Sixteen questions about a nanobody and a PLAT domain

The target is a PLAT domain-containing protein from Ostreidae, the oyster family.

Target sequence: MAIFHIKVTTGKKFGGSTQANVYIVLYGEQGSSGRIQLRNMASDSRDDENFQLGQTDEFIIESKDIGNLQKINIGHDNMEAGVESADWFLEKVEVTCPHDNASWQFPCNDWLAMDKGDGRIDRDLYPQPF
Starting nanobody, the first reference: QVQLVESGGSLVQPGGSLRLSCAASGRTSSIRDVGWFRQAPGKEREFVAAIRWSSGITNYADSAKGRFTLSRDNTKNTVYLQMNSLKPDDTAVYYCAALAKFRDGGTLYSEEYWGQGTQVTVSS

Modelled complex:
């Protein structure tokens, strides 16, 4: 079992905060984490203030050992309840595996929205140098 | 259509306080977010603060955190930006903006609406 610290930074674009459910998949040399919803274990999802404009949120996930990361997929389910918006402007995702002293950065700087950008609500991101 | 009217911009001394108002009218039920932006001469427009209309959750730029407070009057379709501990660097035209979502048939689409701006000047 491996522990990953996931930092997700929502960009400072007007309307870029999301209330949708957000999911990640980590793809490593030895397999994938599977699809994992990003939520705080200590907080109720109905009262969650994650993924707000200009905010960095941190999540801790467990996965089987998948080796060094080759890419991630990050996205949301586009669920809108009442007057809420699912549109999300993602700045970046940062992943750390503290046990292996390994870190990866995945820049995005694009919309995950059906009516903005390229219309995608999920995206494959590749690691970039810090 | 959504119309936004800002008010409250003025000349104040450093360390002073000012409260900006943004009154929304028209199809206000379509508003999802309201925010404040500012633009100093020769600079790009920058985000200051935003409030999610339904939840009341607020977000602030780093330059505004701890000094500015954004609030909504639920009965008047009005958003307030309370600015405290003002500095000369806060001098700018402050714009109110609203993001609205509309449904045409089964399709959602977004519209941005902007006020005309209100001048804030912080000078001794």
């Amino acid at each position: 079992m491996a522990i990953f610290h996931i930092k997700v930074t929502t960009g400072k674009k007007f309307g870029g905060s999301t209330q949708a459910n957000v999911y990640i998949v980590l793809y490593g040399e030895q397999g994938s984490s599977g699809r994992i919803q990003l939520r705080n274990m200590a907080s109720d999802s109905r009262d969650d203030e994650n993924f707000q404009l200009g905010q960095t949120d941190e999540f801790i996930i467990e996965s089987k050992d998948i080796g060094n990361l080759q890419k991630i997929n990050i996205g949301h389910d586009n669920m809108e309840a009442g007057v809420e918006s699912a549109d999300w402007f993602l700045e970046k995702v940062e992943v750390t595996c503290p046990h292996d002293n390994a870190s990866w950065q995945f820049p995005c700087n694009d919309w995950l929205a059906m009516d903005k950008g390229d219309g995608r609500i999920d995206r494959d991101l590749y690691p970039q140098p810090f | 259509q959504v119309q936004l009217v800002e008010s409250g911009g003025s000349l104040v001394q450093p360390g002073g306080s000012l409260r900006l108002s943004c009154a929304a009218s028209g199809r206000t039920s379509s508003i999802r977010d309201v925010g404040w932006f500012r633009q100093a001469p020769g600079k790009e427009r920058e985000f200051v603060a935003a409030i999610r209309w339904s939840s009341g959750i607020t977000n602030y730029a780093d330059s505004a955190k701890g000094r500015f407070t954004l609030s909504r009057d639920n009965t008047k379709n009005t958003v307030y930006l309370q600015m405290n501990s003002l500095k000369p660097d806060d001098t700018a035209v402050y714009y109110c903006a609203a993001l609205a979502k509309f449904r045409d048939g089964g399709t959602l689409y977004s519209e941005e609406y902007w006020g005309q701006g209100t001048q804030v000047t912080v000078s001794s």

Every structure and every binding outcome below was computed, not measured at the bench; residues are numbered sequentially along each chain.

Problem: Consider a mutant of the starting nanobody with two swaps in CDR3, lysine 101 to histidine and glutamate 112 to leucine. Does it raise, lower, or preserve binding to the target?

Solution: It is predicted to lower it, so the reference stays. In the reference, the binder's Lys101 forms salt bridges with the target's Asp87 and Asp115, while Glu112 only grazes the target's Phe14. The mutant's model is too uncertain to show what replaces these contacts. Histidine is mostly uncharged at neutral pH, so weaker pairing with the two aspartates is a likely factor, but the swaps were made together and can't be separated.

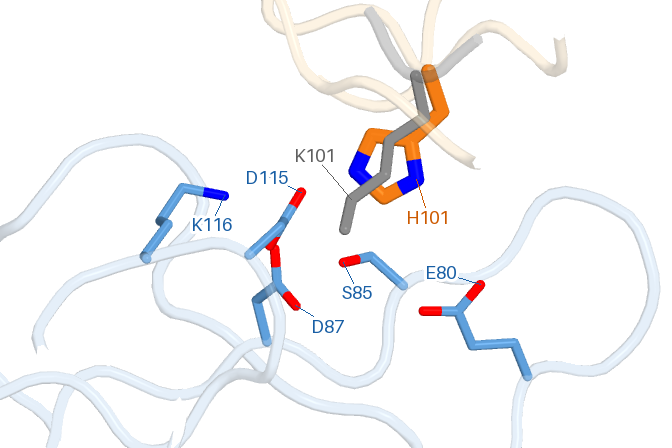
Lysine 101 to histidine, with the mutant laid onto the earlier design's pose, near target residues Glu80, Ser85, Asp87, Asp115 and Lys116; the old side chain is gray, the new one orange and the target blue. Dashes in these pictures mark polar contacts in a single prediction; the text goes by what most predictions agree on, which may be fewer bonds.

Problem: Could you kindly advise me whether aspartate 33 to asparagine in CDR1, together with isoleucine 57 to arginine in CDR2, weakens or strengthens the grip of this binder on the target?

Solution: Neither; the predicted grip is essentially unchanged, and the reference is kept. Asn33 still rests against the target's Phe14, as Asp33 did. Ile57 lies against the target's Glu49 and Gln52, and Arg57 keeps only the Glu49 contact. Nearby, Arg52 gains a hydrogen bond to the target's Ser17, while Asn59 loses its packing on Leu53. These small gains and losses may roughly cancel.

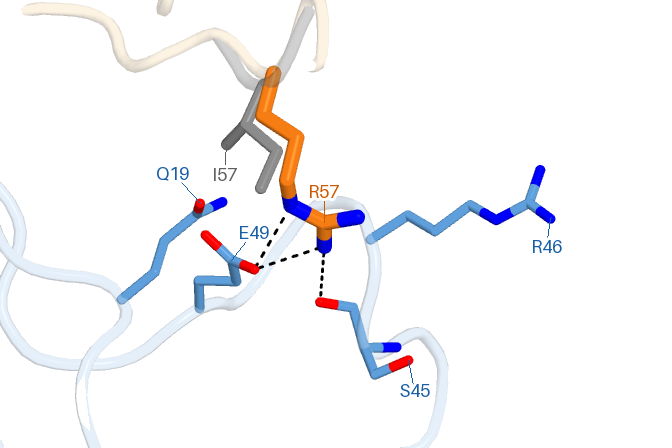
Isoleucine 57 to arginine, with the old binder laid onto the new pose, near target residues Gln19, Ser45, Arg46 and Glu49.

Problem: Can I order lysine 101 to phenylalanine, a single swap in CDR3 of the same reference, without worrying about losing binding?

Solution: No, binding is predicted to drop, and the reference remains. Lys101 is the residue that pairs with the target's Asp87 and Asp115, though it also sits close to the like-charged Lys116. No reliable contacts can be read for Phe101. Phenylalanine has no charge to offer the two aspartates, which probably contributes to the loss.

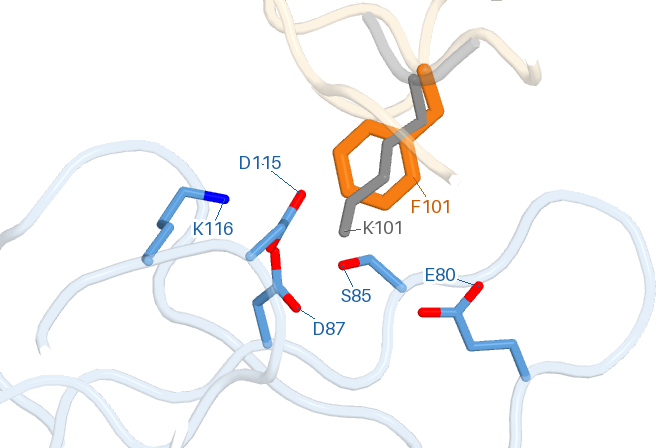
Lysine 101 to phenylalanine, with the mutant laid onto the earlier design's pose, near target residues Glu80, Ser85, Asp87, Asp115 and Lys116.

Problem: Describe the predicted binding consequence of the serine 110 to glutamine mutant. The residue is in CDR3, and the reference is still the starting design.

Solution: Decline. The reference therefore stands. Ser110 hydrogen-bonds to the target's Asp115 and Lys116. Glutamine is also polar and could in principle do the same, but its placement in the model can't be trusted. Its longer side chain may simply fit less well where a small serine sat.

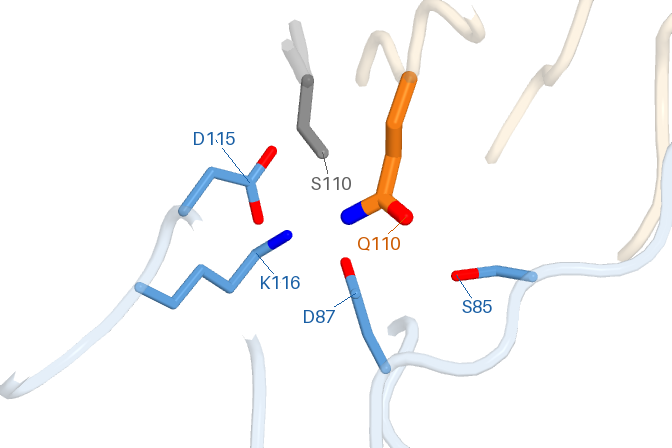
Serine 110 to glutamine, near target residues Ser85, Asp87, Asp115 and Lys116.

Problem: With leucine 108 to phenylalanine, another CDR3 swap in the unchanged reference, is binding to the target tightened or loosened?

Solution: Seemingly neither, according to the prediction, and the reference is retained. Leu108 makes only light contact with the target's Glu80 and Asp115. Phe108 keeps a light touch on Asp115 alone. Both side chains are hydrophobic, and with so little contact to begin with, there is probably not much here to win or lose.

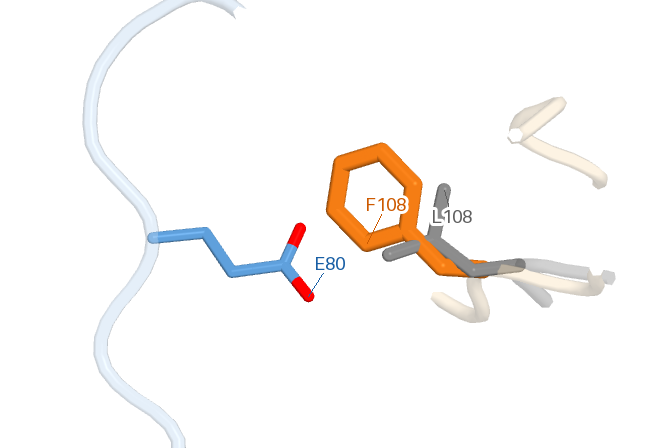
Leucine 108 to phenylalanine, near target residue Glu80.

Problem: Does lysine 101 to arginine, which keeps a positive charge at this CDR3 position, give the binder better affinity for the target than the reference has?

Solution: No, poorer affinity is predicted, and the reference does not change. Lys101 holds salt bridges to the target's Asp87 and Asp115. Arginine could pair with aspartates too, yet the model gives no dependable position for it. A positive charge alone therefore seems not to be enough; the larger arginine head group may suit this spot less well than lysine's.

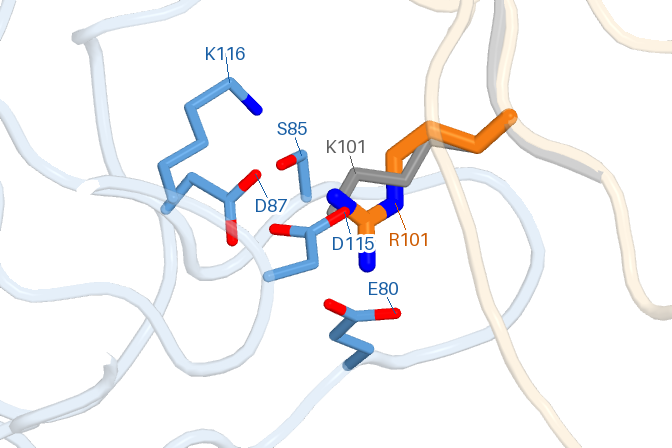
Lysine 101 to arginine, with the mutant laid onto the earlier design's pose, near target residues Glu80, Ser85, Asp87, Asp115 and Lys116.

Problem: Consider isoleucine 57 to tryptophan in CDR2 of the same reference. Does it raise, lower, or preserve binding to the target?

Solution: It is predicted to lower it, so the reference carries on. Ile57 packs against the target's Glu49 and Gln52. Where Trp57 settles is unclear. Tryptophan is much bulkier than isoleucine, and its size may be hard to accommodate beside these polar residues. The long, flexible arginine tried here earlier, alongside another swap, came out about level.

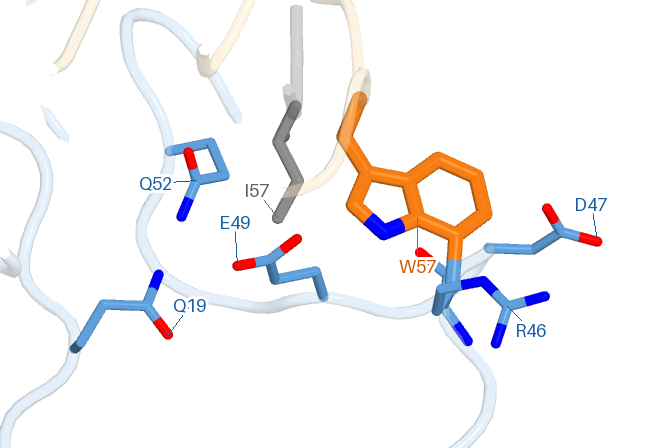
Isoleucine 57 to tryptophan, near target residues Gln19, Arg46, Asp47, Glu49 and Gln52.

Problem: Could you kindly advise me whether two CDR3 swaps made together, serine 110 to aspartate and glutamate 112 to glutamine, weaken or strengthen the grip of this binder on the target?

Solution: They are predicted to weaken it, leaving the reference in place. Ser110 hydrogen-bonds to the target's Asp115 and Lys116; Glu112 barely reaches Phe14. Neither new side chain is placed with confidence. An aspartate at 110 could attract Lys116 but would repel Asp115, and that repulsion may matter. The pairing leaves each swap's share unknown.

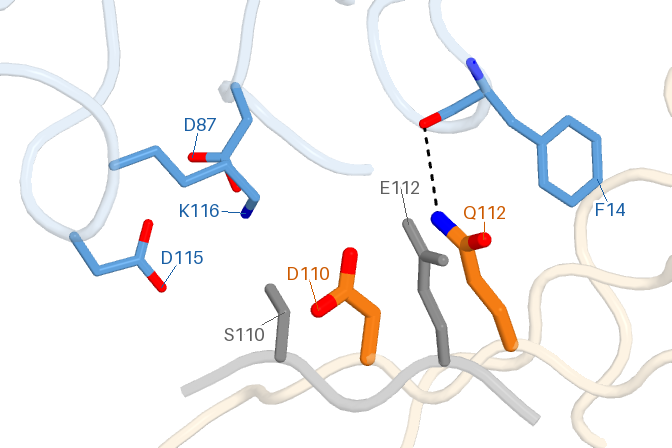
Serine 110 to aspartate and glutamate 112 to glutamine, near target residues Phe14, Asp87, Asp115 and Lys116.

Problem: Can I order arginine 32 to lysine, a CDR1 swap in the starting design, without worrying about losing binding?

Solution: Yes, binding is predicted to improve, and by a large margin. This mutant becomes the new reference. Arg32's side chain hydrogen-bonds to the backbone of the target's Val83 and packs on that residue, whereas Lys32 only brushes Val83 and Ser85. Elsewhere, Arg52 gains a hydrogen bond to Ser17 and trades its salt bridge with Glu84 for one with Glu80, and Asn59 gains a hydrogen bond to Gln52. The positive charge at 32 is kept, but the contacts do not clearly account for so large a gain.

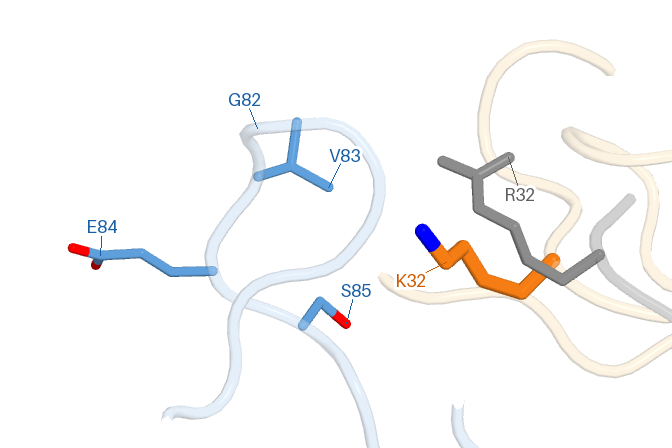
Arginine 32 to lysine, near target residues Gly82, Val83, Glu84 and Ser85.

Problem: Describe the predicted binding consequence of the serine 55 to glycine mutant. The swap is in CDR2, and the reference now carries Lys32.

Solution: Decline, and a large one. The Lys32 design stays the reference. Ser55 has only slight contact with the target's Gln19, and no firm contacts can be assigned to Gly55. Losing so little direct contact does not explain the size of the drop. Glycine does make a chain more flexible, so a less settled loop is one possibility.

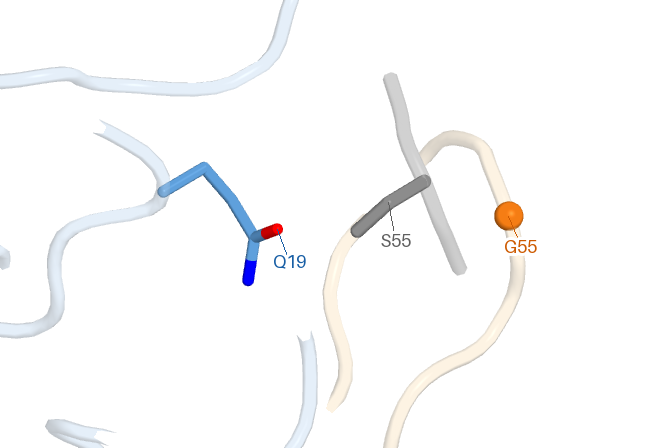
Serine 55 to glycine, near target residue Gln19.

Problem: With serine 54 to glutamate in CDR2 and tyrosine 109 to asparagine in CDR3, both added to the Lys32 reference, is binding to the target tightened or loosened?

Solution: Loosened, and strongly, by the prediction; the reference is kept. Ser54 has no steady contact with the target here, and Tyr109 only skims Asp115. Neither replacement can be located reliably. Glutamate adds a negative charge in the neighborhood of the target's Glu80 and Glu84, so repulsion may play a part, though the loss can't be divided between the two swaps.

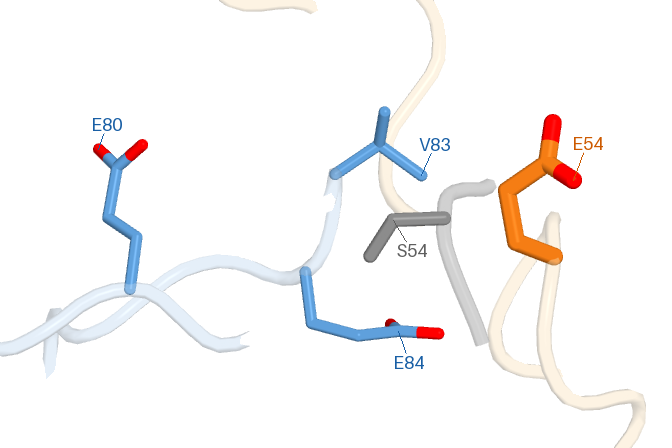
Serine 54 to glutamate, near target residues Glu80, Val83 and Glu84.

Problem: Does leucine 108 to methionine, in CDR3 of the Lys32 reference, give the binder better affinity for the target than the reference has?

Solution: No, far poorer affinity is predicted, and the reference stands. In this design Leu108 packs against the target's Asp115, a firmer contact than it had in the starting nanobody. Met108 has no trustworthy placement. Leucine and methionine are both hydrophobic and similar in size, so the contacts offer no good reason for such a large fall.

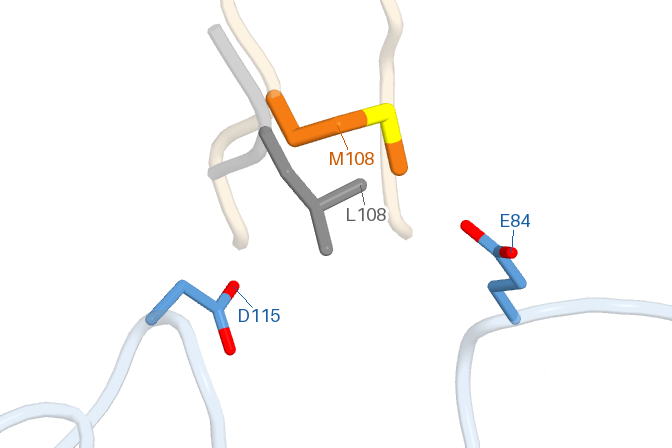
Leucine 108 to methionine, with the mutant laid onto the earlier design's pose, near target residues Glu84 and Asp115.

Problem: Consider leucine 99 to tyrosine, in CDR3 of the Lys32 reference. Does it raise, lower, or preserve binding to the target?

Solution: It is predicted to raise it, a plain gain, and the mutant becomes the reference. Leu99 packs on the target's Phe14. Tyr99 keeps that contact, adds packing on Gly15 and Lys116, and hydrogen-bonds to Asp87. Glu112 now packs on Phe14 as well, although Asn59 loses contacts with Gln52 and Leu53. Tyrosine joins an aromatic ring to a polar hydroxyl, which likely suits a spot where Phe14 and Asp87 are both in reach.

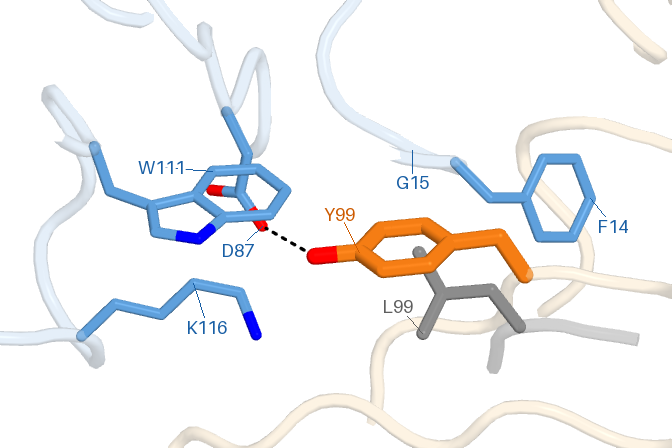
Leucine 99 to tyrosine, near target residues Phe14, Gly15, Asp87, Trp111 and Lys116.

Problem: Could you kindly advise me whether aspartate 33 to asparagine in CDR1 and alanine 97 to glycine in CDR3, added together to the reference with Lys32 and Tyr99, weaken or strengthen the grip of this binder on the target?

Solution: They are predicted to strengthen it, again plainly, and this mutant is the new reference. Asp33 and Ala97 both pack on the target's Phe14; Asn33 and Gly97 touch it only lightly. In exchange, the binder's Trp114 now packs on Phe14, Arg52 on Gln19 and Asn59 on Leu53, while Leu108 loses Asp115. The smaller glycine may leave more of Phe14 open to Trp114, but the two swaps can't be credited separately.

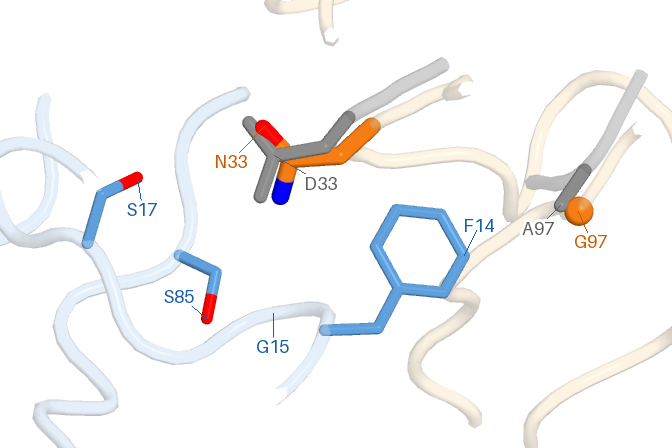
Aspartate 33 to asparagine and alanine 97 to glycine, near target residues Phe14, Gly15, Ser17 and Ser85.

Problem: Can I order glycine 35 to phenylalanine, a CDR1 swap in this newest reference, without worrying about losing binding?

Solution: No, binding is predicted to drop sharply, and the reference holds. Gly35 only just meets the target's Phe14, and the model does not settle on a position for Phe35. Another aromatic ring near Phe14 might sound attractive, but replacing glycine, which has no side chain, with a large one probably crowds the site.

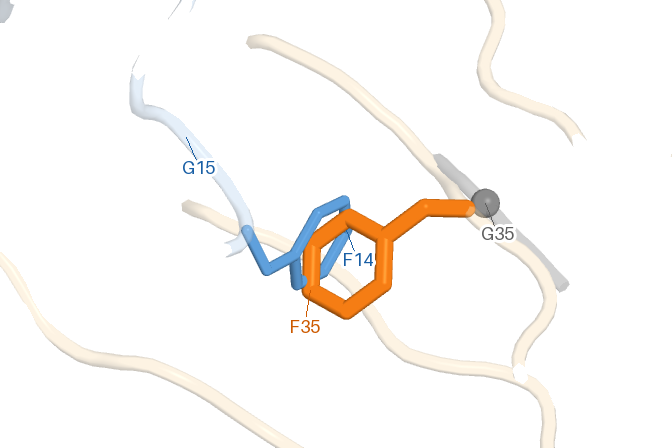
Glycine 35 to phenylalanine, with the mutant laid onto the earlier design's pose, near target residues Phe14 and Gly15.

Problem: Describe the predicted binding consequence of the serine 55 to methionine mutant. The swap is in CDR2 of the same reference.

Solution: Decline, once more a large one, so the reference is unchanged. Ser55 now hydrogen-bonds to the target's Glu84 through both its backbone and its side chain. Met55 keeps the backbone bond and packs on Gln19 and Glu84, but it has no hydroxyl, so the side-chain bond is gone. Asn59 also loses its packing on Leu53. The lost polar contact probably matters more than the added packing.

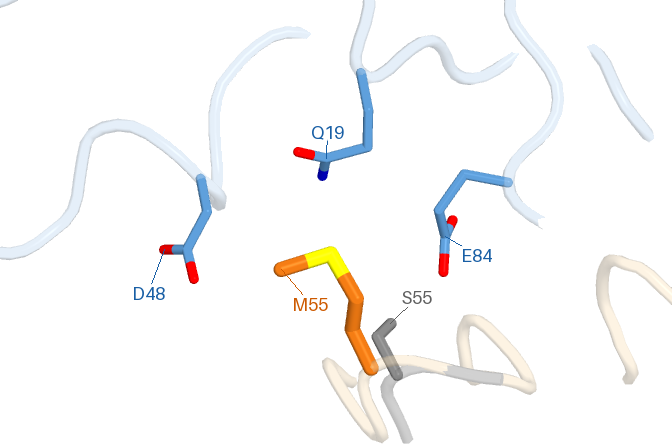
Serine 55 to methionine, near target residues Gln19, Asp48 and Glu84.

The best design overall is the last reference, which differs from the starting nanobody by Lys32, Asn33, Gly97 and Tyr99. It is predicted to bind far better than the start, though its modelled interface is only moderately certain.

Best design sequence: QVQLVESGGSLVQPGGSLRLSCAASGRTSSIKNVGWFRQAPGKEREFVAAIRWSSGITNYADSAKGRFTLSRDNTKNTVYLQMNSLKPDDTAVYYCGAYAKFRDGGTLYSEEYWGQGTQVTVSS

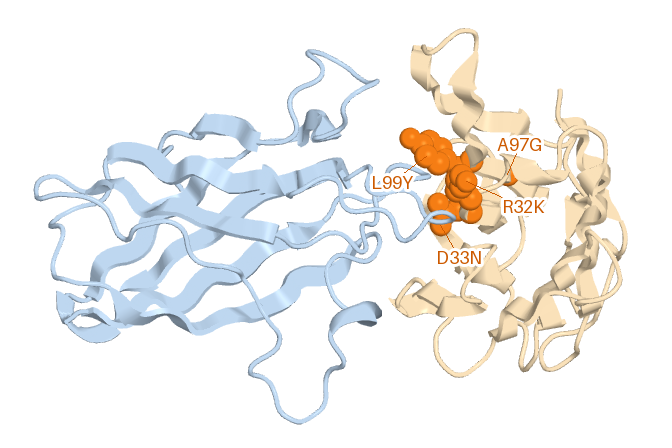
The whole complex of the best design, with the target in pale blue, the binder in pale orange and the side chains that differ from the start shown as orange spheres.

What does this target want from a binder? The predictions favor positive charge facing its acidic residues. Lys101 reaches Asp87 and Asp115, and histidine, phenylalanine and arginine all fare worse there, the histidine alongside a second swap. Arg52, never varied, pairs with Glu84 and bonds to Ser17. At position 32, lysine is strongly favored over arginine, for reasons the contacts leave open.

Around Phe14, the predictions favor a tyrosine at 99, which also reaches Asp87, with Phe37 and Trp114 adding aromatic packing. Asparagine at 33 and glycine at 97 help as a pair.

Small polar side chains suit two positions. Ser55 bonds to Glu84, and both glycine and methionine cost heavily there. Ser110 bonds to Asp115 and Lys116, and neither glutamine nor, in a paired mutant, aspartate matches it.

Best avoided are bulk at 35 and 57, methionine at 108 and, more tentatively, added negative charge at 54 or 110, since those acidic swaps were only tried in company.